Shaping a nanobody against an immunity protein 30 domain

The surface this nanobody covers is mostly helical, with aromatic side chains set among charged and polar ones, plus a short stretch of loop. It belongs to an Immunity protein 30 domain-containing protein from Flavobacterium.

Target sequence, possibly one domain of the protein: MNIKKLFSFSKKAKIFNLFDKAIETKSSEILLKALHFVFKEQIDLDYVNYFMRLLPEAWHEEHEEIINLIWLHNLNDDVFSDVLYLIAVNPETYRKYDDENESTLRKCIHVLREINSEKSNLYIEKLKSLNNPNVYFALENYN

Starting nanobody: DVQLQASGGGSVQAGGSLRLSCVASQNINIFYVMGWYRQVPGSQRERVALIGKELADYAGSVEGRFTISRDNAKNSIYLQMNNLKPEDSAVYYCRAEGPRNYWGQGTQVTVSS

Folding the sequences together gives this model.
């Protein structure tokens, strides 16, 4: 019996089925489709589990979009601090197609600052040592 | 939703000047970084200049010739382009970055020898 057919009637269930399928098949195209639906929805804590599972993965190129969703919906939770730092310091793995001149790095820093935890602030201090002007571009909005 | 309207492009001879403008439909104080990018057909879009609250950064190829500025009262950024060269010919796009990113439709700059 396919229980997932019984839950296809809600928009949220449809989105989560797409997330499940994208993760299972490592499909960037399915993930992009799911994220387009998410931008139209109210986002709750059930999405945090999916974002935590997706952010450390290298098979897709949607890291900035997920970070935008976290920021836009005030999901600025310290559970994200480790993976935001990972993305910020590994451009070849997570940000190699960032043609907007480090936009993803700036978004990581914005969310780390909004989290404003002891851990997230330590990560910000480590990022300042990278000698990358985009760190300072992001941080000047908080002084 | 925010719209960006870029203008001020045109044709000039090498050595000439142009001033591009980008006007936002809303208060630009919400954008942490704004900037100008350019694209030549068949090439990747490249950064020309960025401006934050006070800091500005330029591509090496335009430094000293181009100046980016920001006027929050007019919801606008500008790009003053002096001593233009044929290699500056491109479509110029403005971009605004906040929790969401916005692009203008572009304005053509053509520099003839």
């Amino acid at each position: 019996m396919n229980i997932k057919k019984l839950f296809s009637f809600s928009k949220k269930a449809k989105i989560f089925n797409l997330f499940d399928k994208a993760i299972e098949t490592k499909s960037s195209e399915i993930l992009l489709k799911a994220l387009h639906f998410v931008f139209k929805e109210q986002i709750d804590l059930d999405y945090v589990n999916y974002f935590m599972r997706l952010l450390p993965e290298a098979w897709h190129e949607e890291h900035e979009e997920i970070i935008n969703l976290i920021w836009l919906h005030n999901l600025n939770d310290d559970v994200f601090s480790d993976v935001l730092y990972l993305i910020a310091v590994n451009p070849e793995t997570y940000r190699k197609y960032d043609d907007e001149n480090e936009s993803t790095l700036r978004k990581c820093i914005h969310v780390l600052r909004e989290i404003n935890s002891e851990k997230s602030n330590l990560y910000i201090e480590k990022l300042k040592s990278l000698n990358n002007p985009n760190v300072y571009f992001a941080l000047e909005n908080y002084n | 939703d925010v719209q960006l309207q870029a203008s001020g492009g045109g044709s000039v001879q090498a050595g000439g000047s142009l001033r591009l403008s980008c006007v936002a439909s809303q208060n630009i104080n919400i954008f942490y970084v704004m900037g100008w990018y350019r694209q030549v057909p068949g090439s990747q879009r490249e950064r020309v200049a960025l401006i934050g609250k006070e800091l500005a950064d330029y591509a090496g190829s335009v430094e000293g010739r181009f100046t980016i500025s920001r006027d929050n009262a007019k919801n606008s950024i500008y790009l003053q382009m002096n001593n233009l060269k044929p290699e500056d010919s491109a479509v110029y796009y403005c971009r605004a970055e906040g929790p969401r990113n916005y692009w203008g439709q572009g304005t053509q700059v053509t520099v003839s020898s």

Numbering runs sequentially along each chain, not by an antibody scheme. All structures and binding changes here are computed predictions, not observations.

Round 1. What does Tyr32→Trp/Glu97→Gln do to the starting nanobody?

Prediction: It comes out far behind, with no reliable pose. Tyr32 lay against target Trp71, His110 and Asn141, and Glu97 formed a salt bridge with target Arg106. Neutral glutamine cannot keep that charge pairing, though the larger ring could also be responsible.

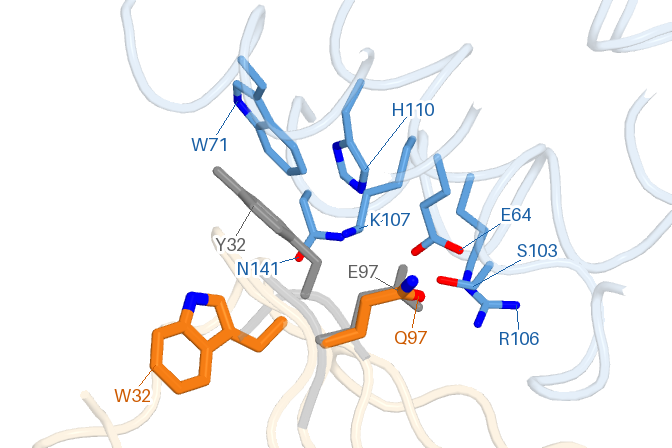
Glu97→Gln/Tyr32→Trp is overlaid on the earlier pose, with old side chains gray, new ones orange, and target residues including Trp71 and Arg106 blue. These views use one predicted model apiece and draw its polar contacts as dashes; the description keeps to bonds found in a majority of the models.

Round 2. How does Gly52→Pro/Asn101→Ser fare?

Prediction: Predicted affinity is much lower, and the binder's placement is uncertain. Binder Asn101 hydrogen-bonded to target Glu64 and Lys107, which a shorter serine may not reach. Proline could also strain CDR2 where glycine grazed target Phe137 and Glu140.

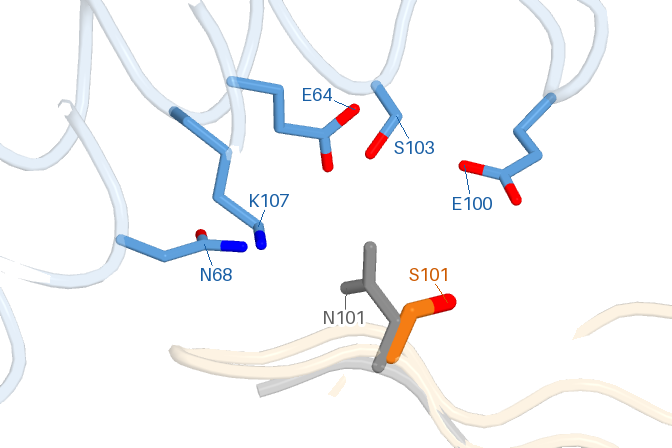
Asn101→Ser is superimposed on the earlier pose near target Glu64 and Lys107.

Round 3. What follows from Leu50→Tyr/Leu55→Thr/Asn101→Leu?

Prediction: The variant falls far behind and cannot be placed confidently. Threonine offers less nonpolar surface where Leu55 met target Tyr136, Phe137 and Glu140, and a leucine side chain cannot make the hydrogen bonds of binder Asn101. Either loss could matter.

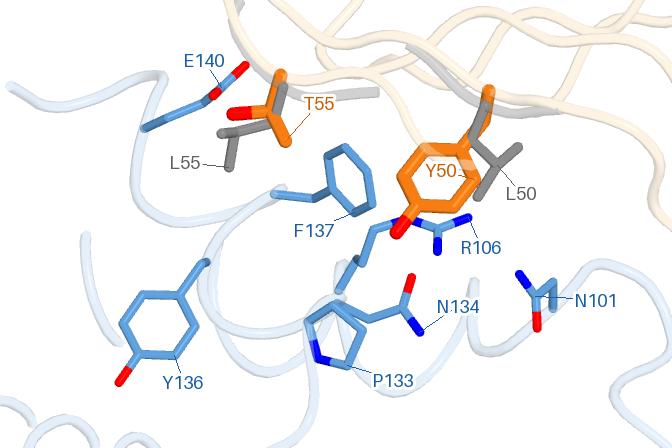
Leu55→Thr/Leu50→Tyr is laid onto the earlier pose by target Arg106, Tyr136 and Phe137.

Round 4. What about Ile30→Ser/Ala56→Phe?

Prediction: This pair comes out ahead and is carried forward. Position 30 has no lasting target contact before or after, and position 56 only brushes target Phe137. Elsewhere, binder Val33 and Leu50 now rest on that ring, and Lys53 on target Asn141, so the benefit may be indirect.

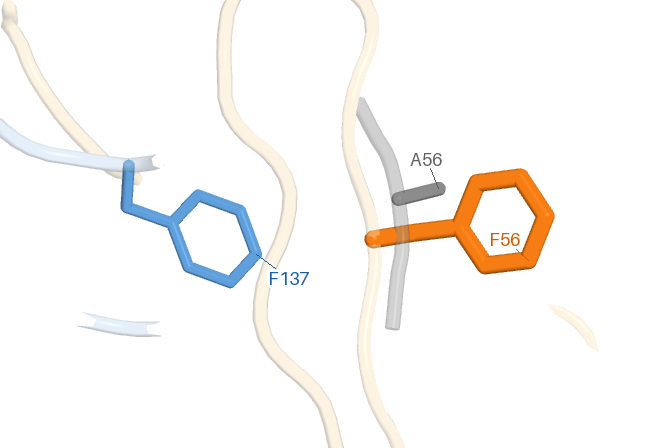
Ala56→Phe appears beside target Phe137.

Round 5. How does Tyr32→Phe/Val33→Phe compare with the best design so far?

Prediction: It lands far behind. Position 32 trades target His110 for Tyr142. Phe33 keeps valine's partners, target Arg106 and Phe137, and reaches Asn141, which binder Lys53 no longer meets. The added bulk may shift CDR1 unfavorably.

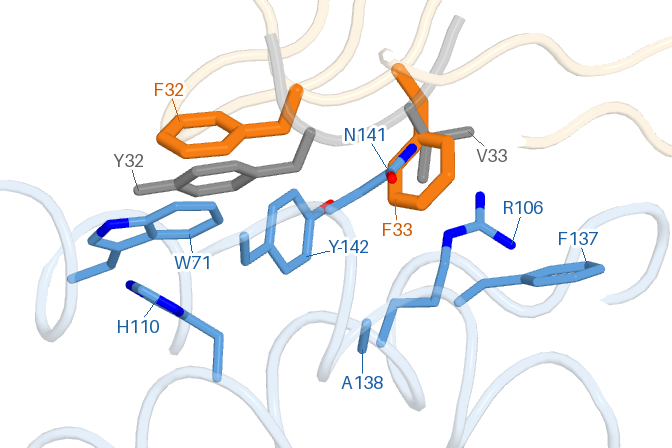
Tyr32→Phe/Val33→Phe is shown with target Trp71, His110, Phe137 and Tyr142.

Round 6. What is the effect of Val33→His/Ile51→Tyr?

Prediction: Predicted affinity drops sharply, and no dependable pose emerges. Val33 sat against target Arg106 and Phe137, where a larger, polar histidine may fit poorly. Ile51 hardly reached the target, so tyrosine there might instead disturb the nanobody's own packing.

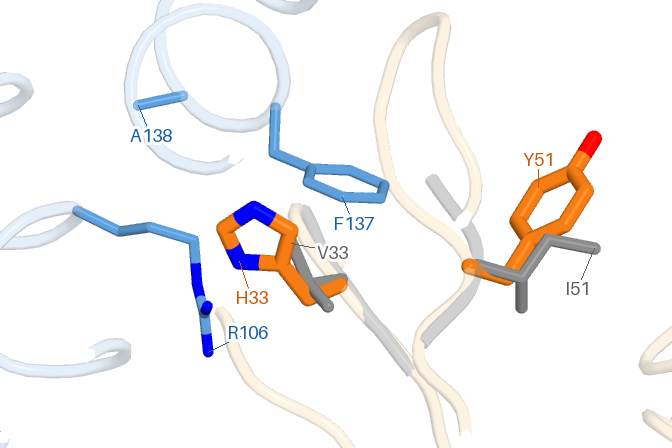
Val33→His/Ile51→Tyr is overlaid on the earlier pose near target Arg106 and Phe137.

Round 7. What happens with Gly98→Arg/Pro99→Ser?

Prediction: Predicted affinity is about unchanged, and the pair is not kept. Arginine, like glycine, only skims target Trp71 and Lys107, while serine retains proline's contact with Trp71. This CDR3 stretch seems tolerant, even though binder Glu97 now nears the like-charged target Glu64.

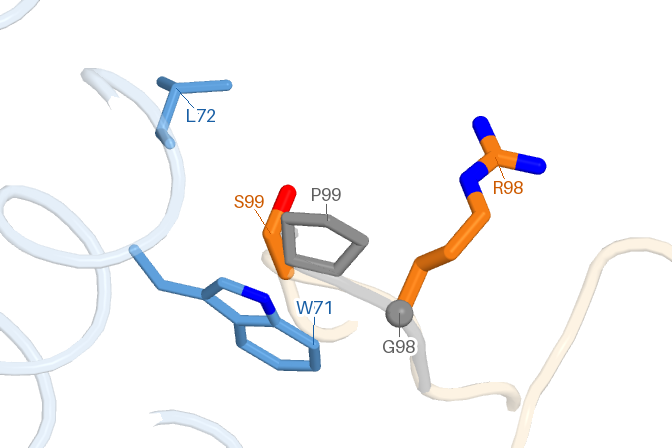
Gly98→Arg/Pro99→Ser is drawn with target Trp71 and Leu72.

Round 8. Where does Phe56→Ile/Arg100→Phe leave the design?

Prediction: It moves ahead, and both mutations stay. Position 56 still only grazes target Phe137. Binder Arg100 scarcely reached target Leu72, whereas Phe100 settles against both Leu72 and Phe39, and binder Pro99 gains a backbone hydrogen bond to target Lys107. A ring plausibly suits this hydrophobic patch better than a charge, though neither mutation is tested alone.

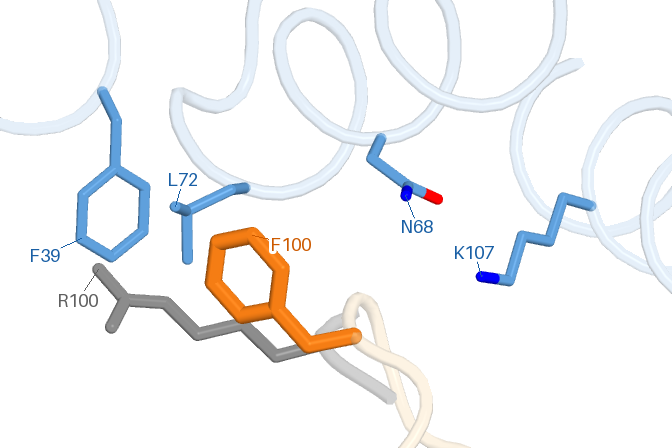
Arg100→Phe is shown near target Phe39 and Leu72.

Round 9. What does Tyr32→Ile/Leu55→Gly do?

Prediction: Predicted affinity is far lower. Ile32 keeps target Trp71 but exchanges His110 and Asn141 for Tyr142. Glycine gives up leucine's packing against target Tyr136, Phe137 and Glu140, and the CDR2 backbone shifts its hydrogen bonding toward Asn141. The loop may have lost an anchor.

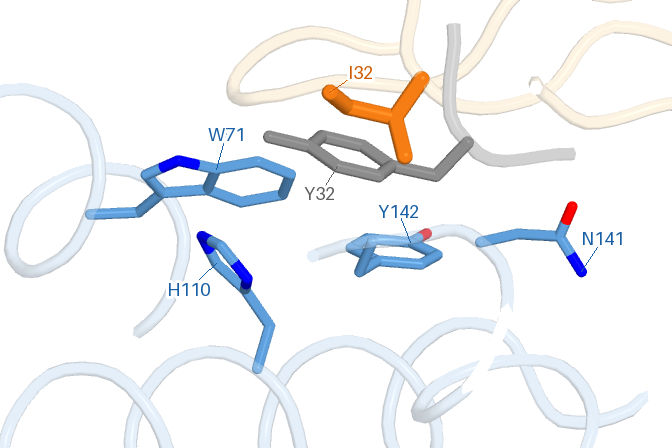
Tyr32→Ile appears among target Trp71, His110, Asn141 and Tyr142.

Round 10. How does Tyr32→Asn/Gly52→Thr/Pro99→Ile turn out?

Prediction: It trails by a wide margin, without a trustworthy pose. Asparagine lacks the broad ring that covered target Trp71 and His110. The other mutations might reshape their loops, including the Pro99 backbone that hydrogen-bonded to target Asn68 and Lys107.

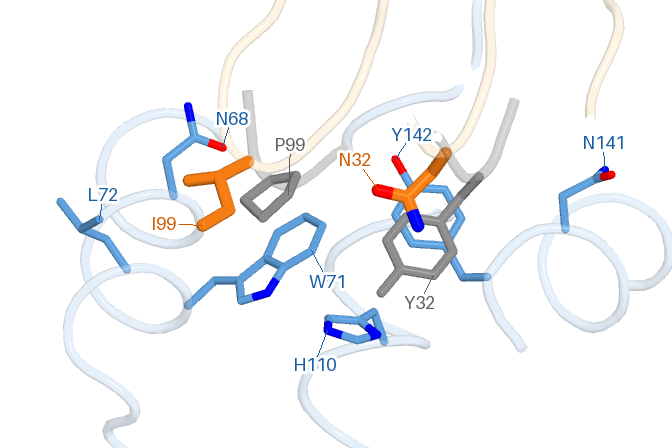
Pro99→Ile/Tyr32→Asn is drawn near target Asn68, Trp71 and His110.

Round 11. And Leu55→Thr/Pro99→Phe/Asn101→Ser?

Prediction: Predicted affinity is lower. Thr55 adds a hydrogen bond to target Glu140 but loses Tyr136, and Ser101 drops the bonds to target Glu64 and Lys107. Phe99 gains packing against target Trp71 and Leu72, apparently too little to compensate.

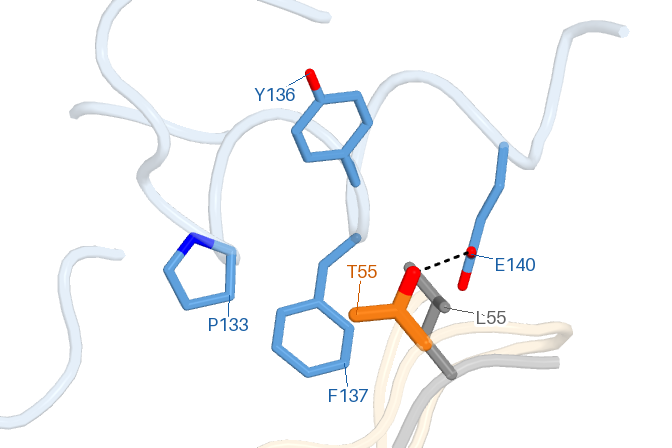
Leu55→Thr is shown with target Tyr136, Phe137 and Glu140.

Round 12. What comes of Leu55→Tyr/Asp57→Trp/Phe100→Tyr?

Prediction: The design comes out far behind, its pose unresolved. Leu55 and Asp57 both leaned on target Phe137, so two large rings may crowd it. Tyr100 also brings a polar hydroxyl to the position that faced target Phe39 and Leu72.

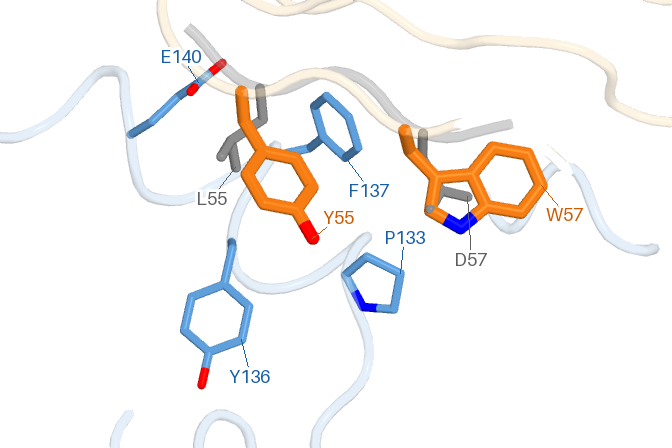
Leu55→Tyr/Asp57→Trp appears beside target Tyr136 and Phe137.

Round 13. How does the design respond to Tyr32→Asn/Leu50→Lys/Leu55→Trp?

Prediction: Predicted affinity is much lower, with no convincing placement. The ring facing target Trp71 is removed, while two leucines on target Phe137 become a charged residue and a bulky one. Lys50 might also be repelled by nearby target Arg106.

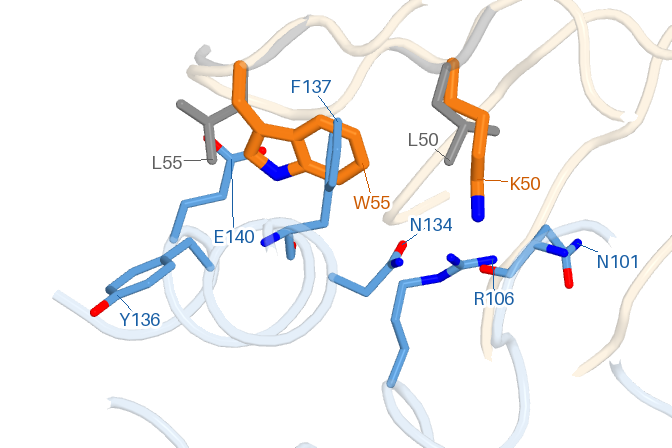
Leu55→Trp/Leu50→Lys is superimposed on the earlier pose near target Arg106 and Phe137.

Round 14. What about Tyr32→Ile/Leu50→Phe/Lys53→Val?

Prediction: Predicted affinity is higher, and all three are carried forward. Ile32 keeps target Trp71 and His110, leaves Asn141, and adds Arg106, Lys107 and Ala138. Phe50 extends from target Phe137 to the target's Asn101 and Arg106, where a ring could favor the positive charge. Val53 preserves the backbone bond to target Glu140 and adds packing on Asn141. Ile32 also featured in round 9's setback, so its value may depend on its companions.

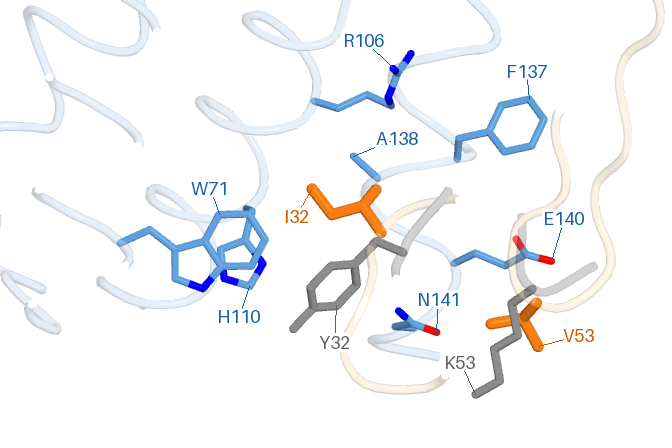
Tyr32→Ile/Lys53→Val is shown with target Trp71, Arg106, His110 and Glu140.

Round 15. What does Val33→Gly/Gly98→Ala/Pro99→Ala change?

Prediction: It falls far behind the best design so far. The alanines keep their predecessors' contacts, but Gly33 loses target Arg106 and Phe137, and binder Tyr37 and Phe50 lose contacts with target Asn101. The missing valine is the likeliest cause.

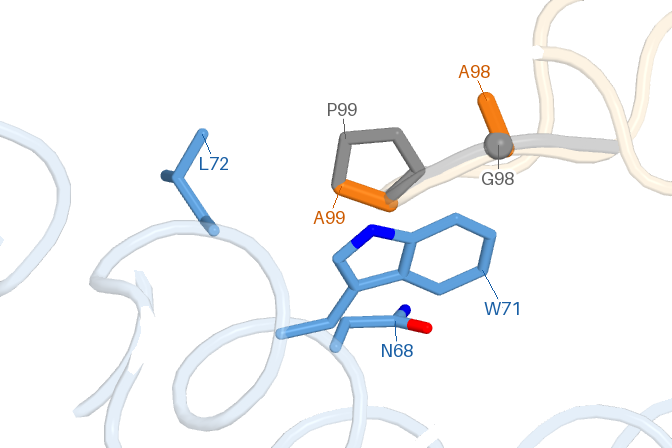
Pro99→Ala/Gly98→Ala is drawn beside target Asn68, Trp71 and Leu72.

Round 16. How does Leu55→Val/Gly98→Val fare?

Prediction: Predicted affinity is far lower. Val55 retains leucine's partners, and position 98 loses only glancing contacts. Binder Ile32, Tyr37 and Glu97 lose contacts with target Ala138, Asn101 and Ser103, respectively, but these changes do not readily explain so large a drop.

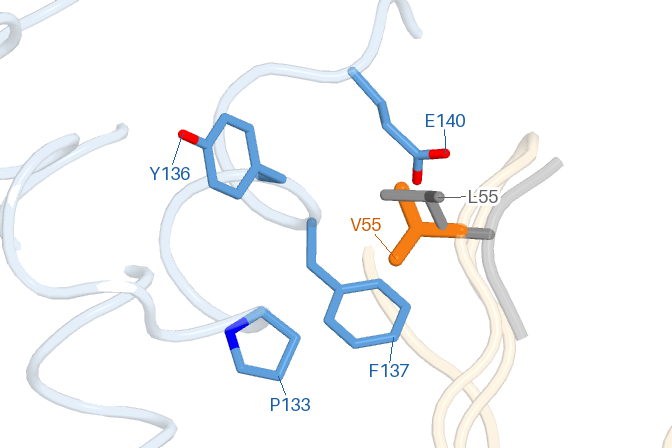
Leu55→Val appears with target Tyr136, Phe137 and Glu140.

Round 17. What happens with Phe50→Leu/Pro99→Tyr?

Prediction: The pair comes out behind. Leu50 keeps target Phe137 but gives up the target's Asn101 and Arg106. Tyr99 meets target Trp71 and Leu72 as proline did, yet binder Phe100 leaves target Phe39 and Leu72, perhaps displaced by its larger neighbor.

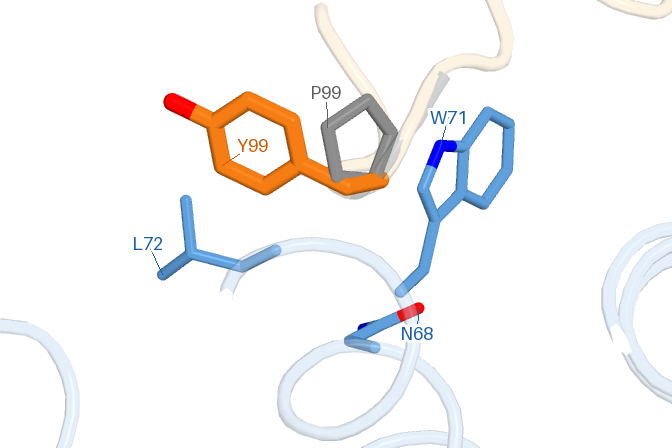
Pro99→Tyr is shown near target Asn68, Trp71 and Leu72.

The best design overall comes from round 14 and is far ahead of the start in the prediction. It carries Ile30→Ser/Tyr32→Ile/Leu50→Phe/Lys53→Val/Ala56→Ile/Arg100→Phe.

Final nanobody: DVQLQASGGGSVQAGGSLRLSCVASQNINSFIVMGWYRQVPGSQRERVAFIGVELIDYAGSVEGRFTISRDNAKNSIYLQMNNLKPEDSAVYYCRAEGPFNYWGQGTQVTVSS

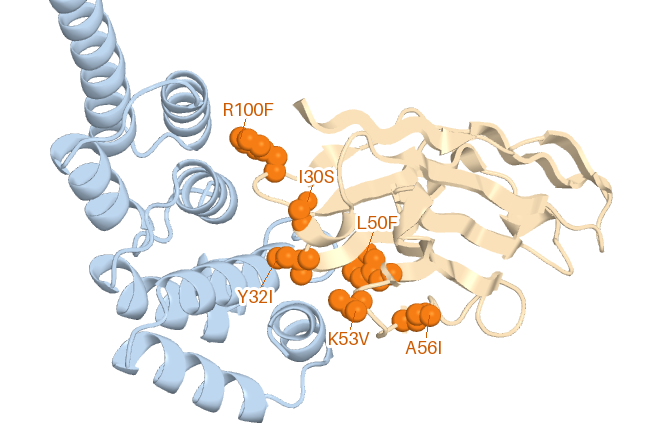
The final complex shows the target in pale blue and the binder in pale orange, with side chains that differ from the start as orange spheres.

What does this target want from a binder? The predictions favor hydrophobic side chains of fitting size: Ile32 against target Trp71 and His110, compact Val33 and aromatic Phe50 against target Arg106 and Phe137, Leu55 against target Tyr136 and Phe137, and Phe100 against target Phe39 and Leu72. Polar contacts surround these. The CDR2 backbone at positions 53 to 55 bonds to target Glu140, binder Glu97 pairs with target Arg106, and binder Asn101 bonds to target Glu64 and Lys107. Binder Tyr37, Arg45 and Arg95 hold the target's loop at Glu100.

Every variant that replaces binder Val33, Gly52, Leu55, Glu97 or Asn101 has lower predicted affinity, and a large ring at position 99 may compete with Phe100. Because the mutations always come in groups, these are cautions rather than proven single-residue effects.